User: What is the target?

Reply: It is a thiamine-binding protein domain-containing protein from Actinomycetota, possibly just one domain of it.

Target sequence: MPGHNRDELTAELKITPSPRAEQPPQAQVEAVMRAAGEAGPAAHEAGPDSVVLSGGREEVLDAARRVTEAALDAGAKTVEVRVEAQEESGRFGEAGGRRGSP

User: The binder is a nanobody, starting from this sequence: QVQLVESGGGSVQAGGSLRLSCAASGVTSRILVMGWFRQAPGKQREFVAAILIGSGSTYYADSVKGRFTITRDNAKNTMYLQMDSLKPEDTAVYYCNALVLLPNPRTESYWGQGTQVTVSS

The predicted pose of the binder on its target:
Amino acid sequence: MPGHNRDELTAELKITPSPRAEQPPQAQVEAVMRAAGEAGPAAHEAGPDSVVLSGGREEVLDAARRVTEAALDAGAKTVEVRVEAQEESGRFGEAGGRRGSP
Amino acid sequence: QVQLVESGGGSVQAGGSLRLSCAASGVTSRILVMGWFRQAPGKQREFVAAILIGSGSTYYADSVKGRFTITRDNAKNTMYLQMDSLKPEDTAVYYCNALVLLPNPRTESYWGQGTQVTVSS
């Protein structure tokens, strides 16, 4: 009887680009968005210098690691990660809400 | 389709000022970053300035920091580059750029046609 007891997380990753890196701020932001998109259904888009990931604990933490690595590899100065736990019951049996990410 | 139109280029003597504009139209998705790049003859295109649309944070290449200011007009979907204390080495074609977030999260860059800035000594 799964559903109500799952841990679900939301992680917001906010990057601070570096204008002194080899790649310009646009490329640093692009790298973050590409990594978030490749992280699978956990990924959401939240803002121009941030991404929101949501889903199961392991899925979100793995995606956050990958996005952080992509940002740092592209030359970002700072990556801030904010993780929140959510009530899982909202996904089970709840109508509507936010569209999942592929 | 996003279209970017630059204006405001021209000729000026060293020490002078110019203000470039970039108007974005056809935007149906979120713009993540807008910015300016420039290319002098025989050189690679180089980064000048950027503004992150959500936070409003601005970023500048070291060569223009303190002399150029990027701003955005909330009402007109237009970005500006105020260029002060211009030097001959600022002579280039200046390009507006926008990085747009598409569904399925992907990104796509759009470029304007370019506007010439000429600074004579």

Where does it sit?

Reply: It covers the target's helix from Pro25 to Gly37, a strand around Glu45, and loops carrying Pro17, Pro19, Arg20, Pro48 and Asp49. Nanobody numbering here is sequential. All structures and binding changes are computed predictions, not measurements.

User: What does R30S+L99M do?

Reply: Predicted affinity falls sharply, leaving no reliable pose. In the parent sequence, CDR1's Arg30 forms a salt bridge with the target's Glu45 and a hydrogen bond to the Ala46 backbone, while CDR3's Leu99 rests on Val29 and Glu30. Serine lacks arginine's charge and reach, though either mutation could be responsible.

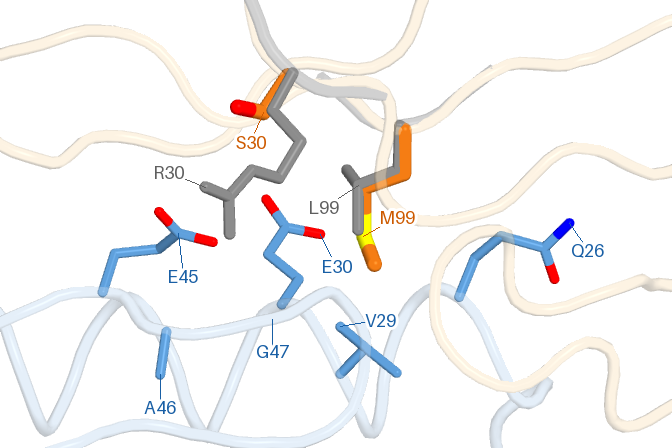
R30S+L99M on the earlier pose near Val29, Glu30 and Glu45, with old side chains gray, new ones orange and target residues blue. Here and below, any dashes link polar atoms that lie close in one sampled model; some don't hold up in repeat predictions, and the text doesn't count them.

User: And G35N+L101F?

Reply: Predicted affinity decreases steeply, and the placement becomes uncertain. CDR1's Gly35 grazes the target's Gln26, and CDR3's Leu101 lies against Met33. Both replacements add bulk that may not fit.

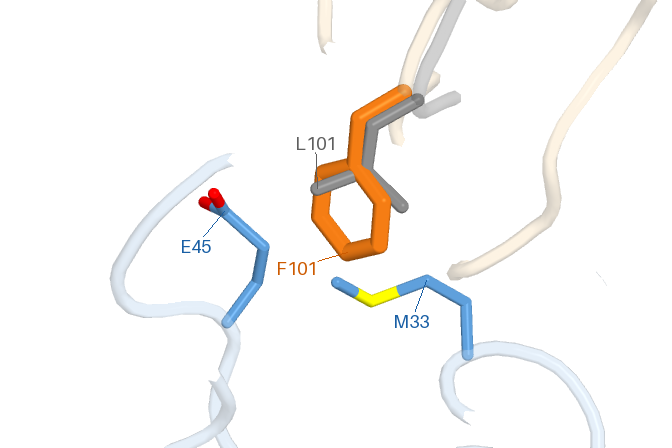
L101F on the earlier pose, beside Met33 and Glu45.

User: What about V33P alone?

Reply: It brings a large fall in predicted affinity, with no dependable pose. CDR1's Val33 sits against the target's Gln26 and Val29. Proline removes a backbone hydrogen-bond donor and may distort this part of the binder.

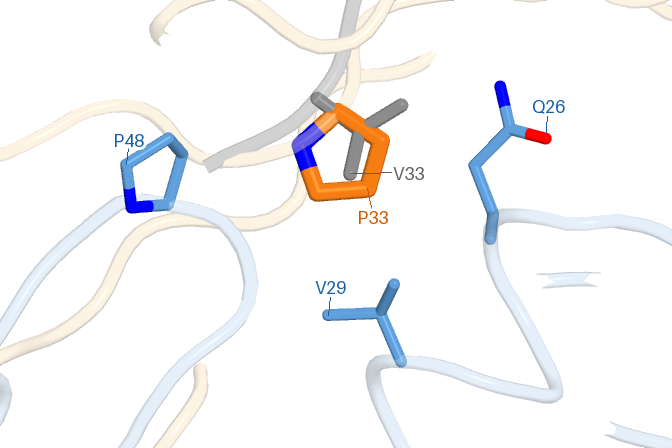
V33P near Gln26, Val29 and Pro48.

User: And V33L?

Reply: Predicted affinity increases. Leucine keeps the target's Gln26 and Val29 and also reaches Pro25. Its longer hydrophobic chain seems to outweigh contacts lost elsewhere: the binder's Leu32 with Val29, Ala50 with Pro25, and Leu52 with Pro17. This variant becomes the parent sequence.

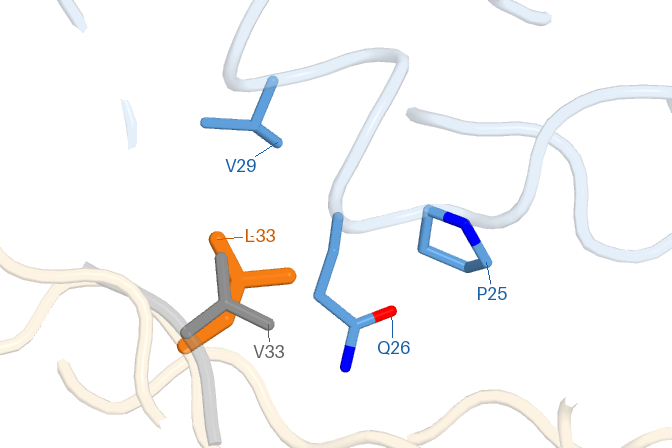
V33L beside Pro25, Gln26 and Val29.

User: How does G54S+Y59G fare?

Reply: Predicted affinity falls a long way, and no clear pose emerges. In CDR2, Gly54 skims the target's Pro48 and Asp49, while Tyr59 lies against Pro17, Pro19 and Pro25. Aromatic rings pair well with prolines, so losing tyrosine is a plausible cause, though serine may contribute.

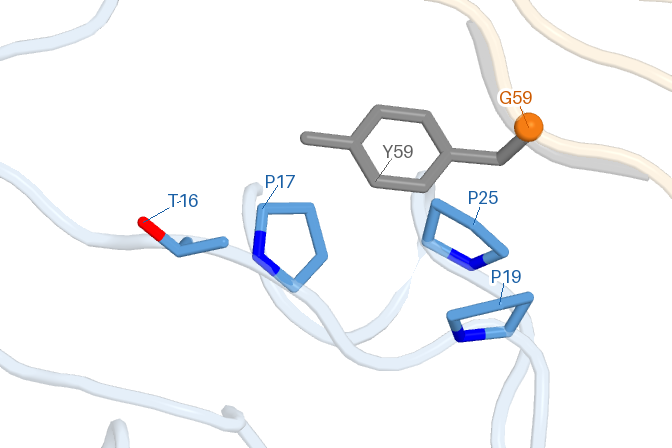
Y59G on the earlier pose, near Pro17, Pro19 and Pro25.

User: What happens with L32P+M34R?

Reply: There is a steep decrease in predicted affinity, without a trustworthy pose. CDR1's Leu32 contacts the target's Met33, while Met34 hardly meets Gln26. Position 34 usually faces a nanobody's core, so arginine could bury a charge, and proline could strain the loop.

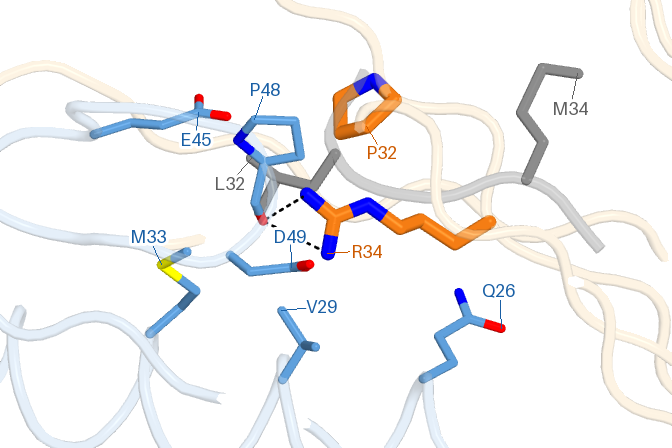
L32P+M34R near Gln26, Val29 and Met33.

User: And L32F+G54L?

Reply: Predicted affinity decreases. Phe32 trades the target's Met33 for Val29 and Pro48, and Leu54 also meets Pro48. The binder's Pro105 gains Met33, but Arg30 loses hydrogen bonds to the Ala46 and Gly47 backbone, and Ser55 loses its backbone bond to Asp49. The added bulk may displace these polar contacts.

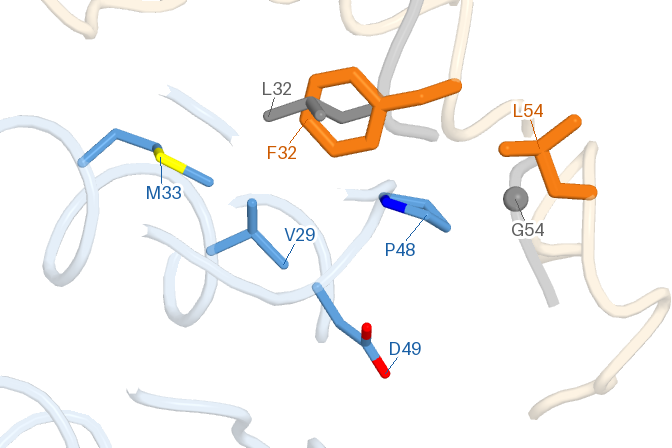
L32F+G54L around Val29, Met33 and Pro48.

User: What does the step with L99P+N104G give?

Reply: A large fall in predicted affinity, with the pose unresolved. The binder's Leu99 covers the target's Val29 and Glu30, whereas Asn104 only brushes Gly37. Proline shortens the side chain and glycine loosens the backbone, so either could reshape CDR3.

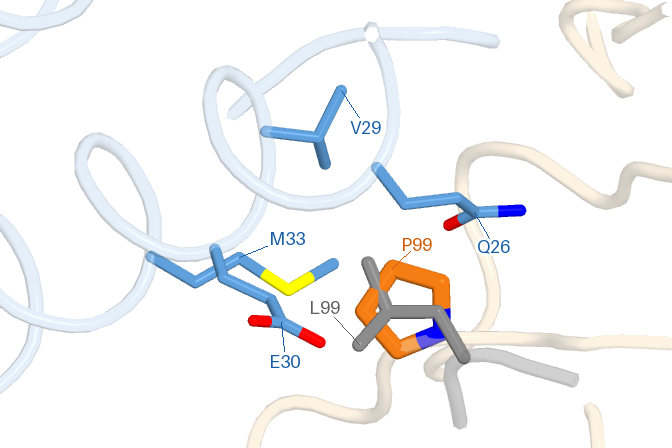
L99P near Val29 and Glu30.

User: How about G35H+P105R?

Reply: Predicted affinity falls heavily, and the nanobody docks differently. Its Pro105 touches the target's Ala36 and His44 in the parent sequence, but Arg105 forms salt bridges with Glu8 and Glu59 and meets Gly55. His35 lies loosely by Glu45 and Ala46, away from Gln26. Crowding or the new charge may drive the move.

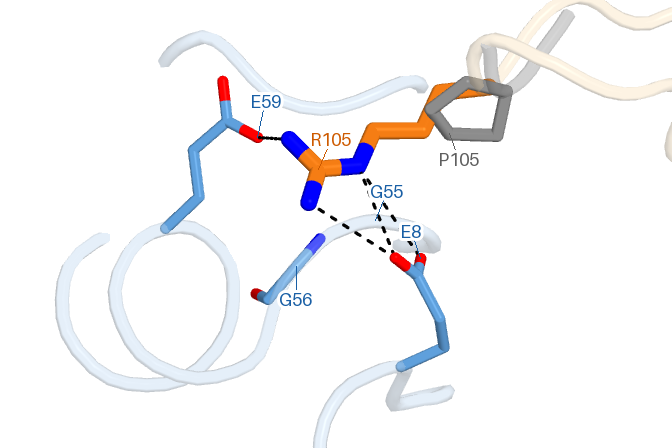
P105R near Glu8, Gly55 and Glu59, with the old binder laid onto the new pose.

User: And L33V+G54T?

Reply: Predicted affinity decreases greatly, and no pose is convincing. Going back to valine shortens the side chain facing the target's Pro25, Gln26 and Val29. Since the starting design docks with valine, suspicion leans toward threonine, which may crowd Pro48 and Asp49 or stiffen the CDR2 turn.

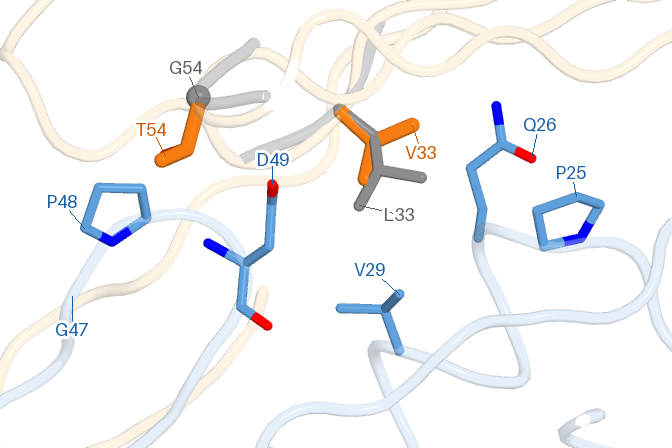
L33V+G54T on the earlier pose, near Pro25, Val29, Pro48 and Asp49.

User: What does L52V do?

Reply: Predicted affinity falls sharply, with no settled pose. CDR2's Leu52 leans on the target's Asp49. Valine is shorter and branches nearer the backbone, so it may lose that reach, though this contact hardly explains so large an effect.

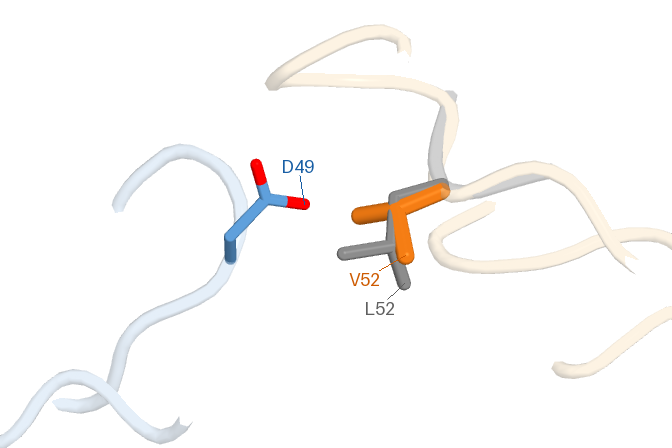
L52V on the earlier pose, beside Asp49.

User: And N104T+P105S?

Reply: The decrease in predicted affinity is large, and the docking is uncertain. The binder's Asn104 has little contact, but Pro105 meets the target's Ala36 and His44. Serine offers less nonpolar surface there, while threonine at 104 might alter the loop.

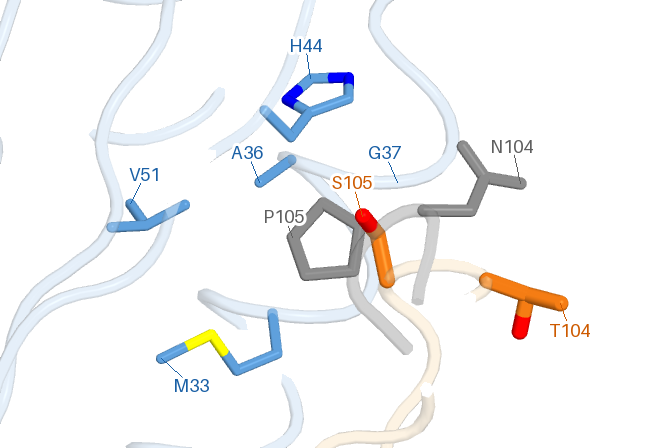
N104T+P105S on the earlier pose, near Ala36, Gly37 and His44.

User: What about P105H?

Reply: Predicted affinity is essentially unchanged. Histidine keeps the target's His44 and swaps Ala36 for Gly37, while the binder loses hydrogen bonds from Arg30 to Gly47 and from Ser55 to Asp49. Proline is evidently replaceable, but the parent sequence stays.

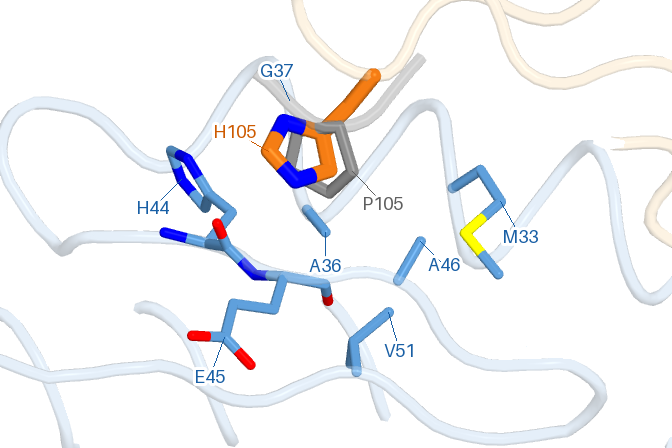
P105H beside Ala36, Gly37 and His44.

User: How does G54D+N97S turn out?

Reply: Predicted affinity falls far, leaving no credible pose. Aspartate puts a negative charge near the target's Asp49, although uncharged replacements of Gly54 also accompany losses, so size or backbone shape may matter more. CDR3's Asn97 only grazes Gln26 in this parent sequence, and serine's share is unknown.

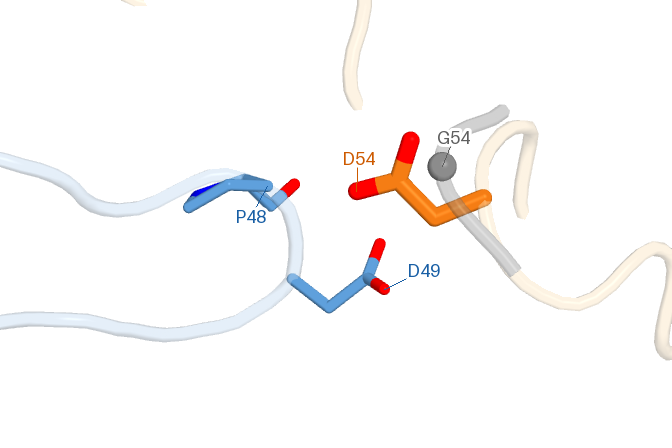
G54D near Pro48 and Asp49.

User: And N97T+P105T?

Reply: Predicted affinity rises, making this the parent sequence. Thr97, like asparagine, scarcely touches the target's Gln26. Thr105 gives up Ala36 but hydrogen-bonds to the backbone of Met33 and Gly37 and nestles against Met33 and His44. The binder's Asp62 also gains packing with Arg20. The contacts point toward position 105, but neither mutation is tested alone.

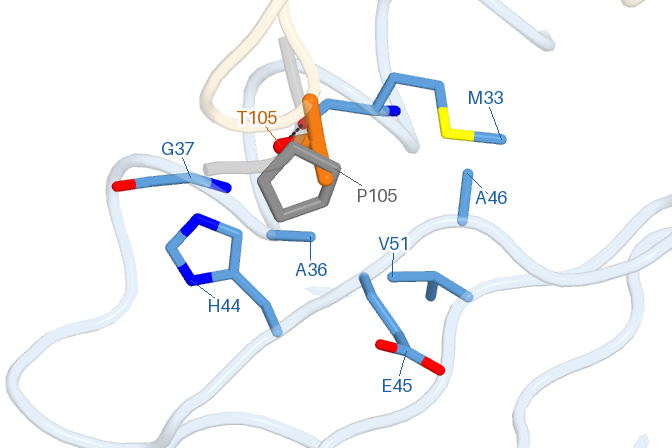
P105T among Met33, Gly37 and His44.

User: What follows from T97H+L101F?

Reply: Predicted affinity decreases sharply. His97 presses on the target's Gln26, and Phe101 meets Met33, Glu45 and Ala46, where Leu101 has no lasting contact in this parent sequence. The binder's Thr105 shifts from Met33 to Ala36. The added contacts do not explain the loss, though the rings may strain CDR3.

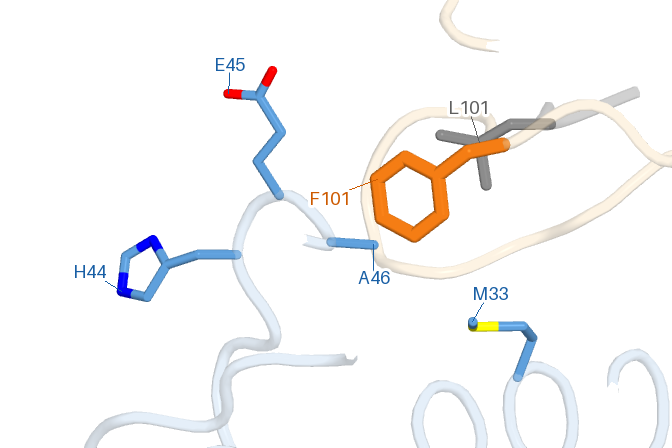
L101F beside Met33, Glu45 and Ala46.

User: And L33V+T105L?

Reply: Predicted affinity increases, and both mutations are kept. The binder's Leu33 touches only the target's Gln26 by now, whereas Val33 meets Val29 too. Leu105 gives up threonine's hydrogen bonds but packs against Met33, Ala36, Gly37, Ala43, His44 and Glu45. Filling this space between helix and strand plausibly helps, though the mutations act together.

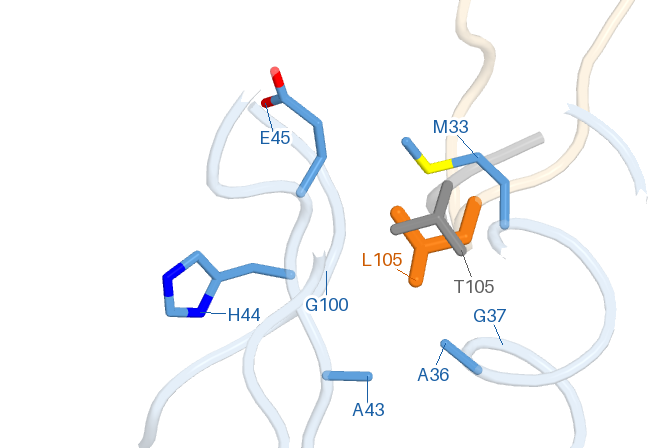
T105L among Met33, Ala36, Gly37, Ala43, His44 and Glu45.

User: Which design is best overall?

Reply: That one, with a confidently modelled interface and predicted affinity far above the start. Position 33 is valine again, so the net change is N97T+P105L.

Final sequence: QVQLVESGGGSVQAGGSLRLSCAASGVTSRILVMGWFRQAPGKQREFVAAILIGSGSTYYADSVKGRFTITRDNAKNTMYLQMDSLKPEDTAVYYCTALVLLPNLRTESYWGQGTQVTVSS

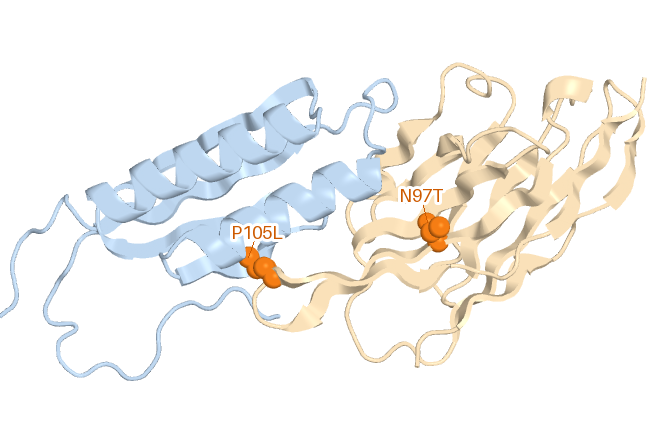
The final complex, with the target pale blue, the binder pale orange and side chains that differ from the start as orange spheres.

User: So what does this target want from a binder?

Reply: The predictions favor hydrophobic cover along the target's helix: binder Leu32 on Met33, Leu99 on Val29 and Glu30, and valine or leucine at 33, depending on the surrounding sequence. Leucine at 105 suits the space between helix and strand. The binder's aromatic Phe37, Phe47 and Tyr59 cover the proline-rich stretch, and Leu52 meets Pro48 and Asp49. Salt bridges flank this surface, from binder Arg30 to Glu45 and from binder Asp62 to Arg20.

The predictions disfavor proline at binder position 33 and valine at 52. With less certainty, because these mutations come in pairs, they also argue against replacing Gly35 or Gly54, removing Arg30 or Tyr59, and placing proline at 32 or 99, phenylalanine at 101, or arginine at 34 or 105.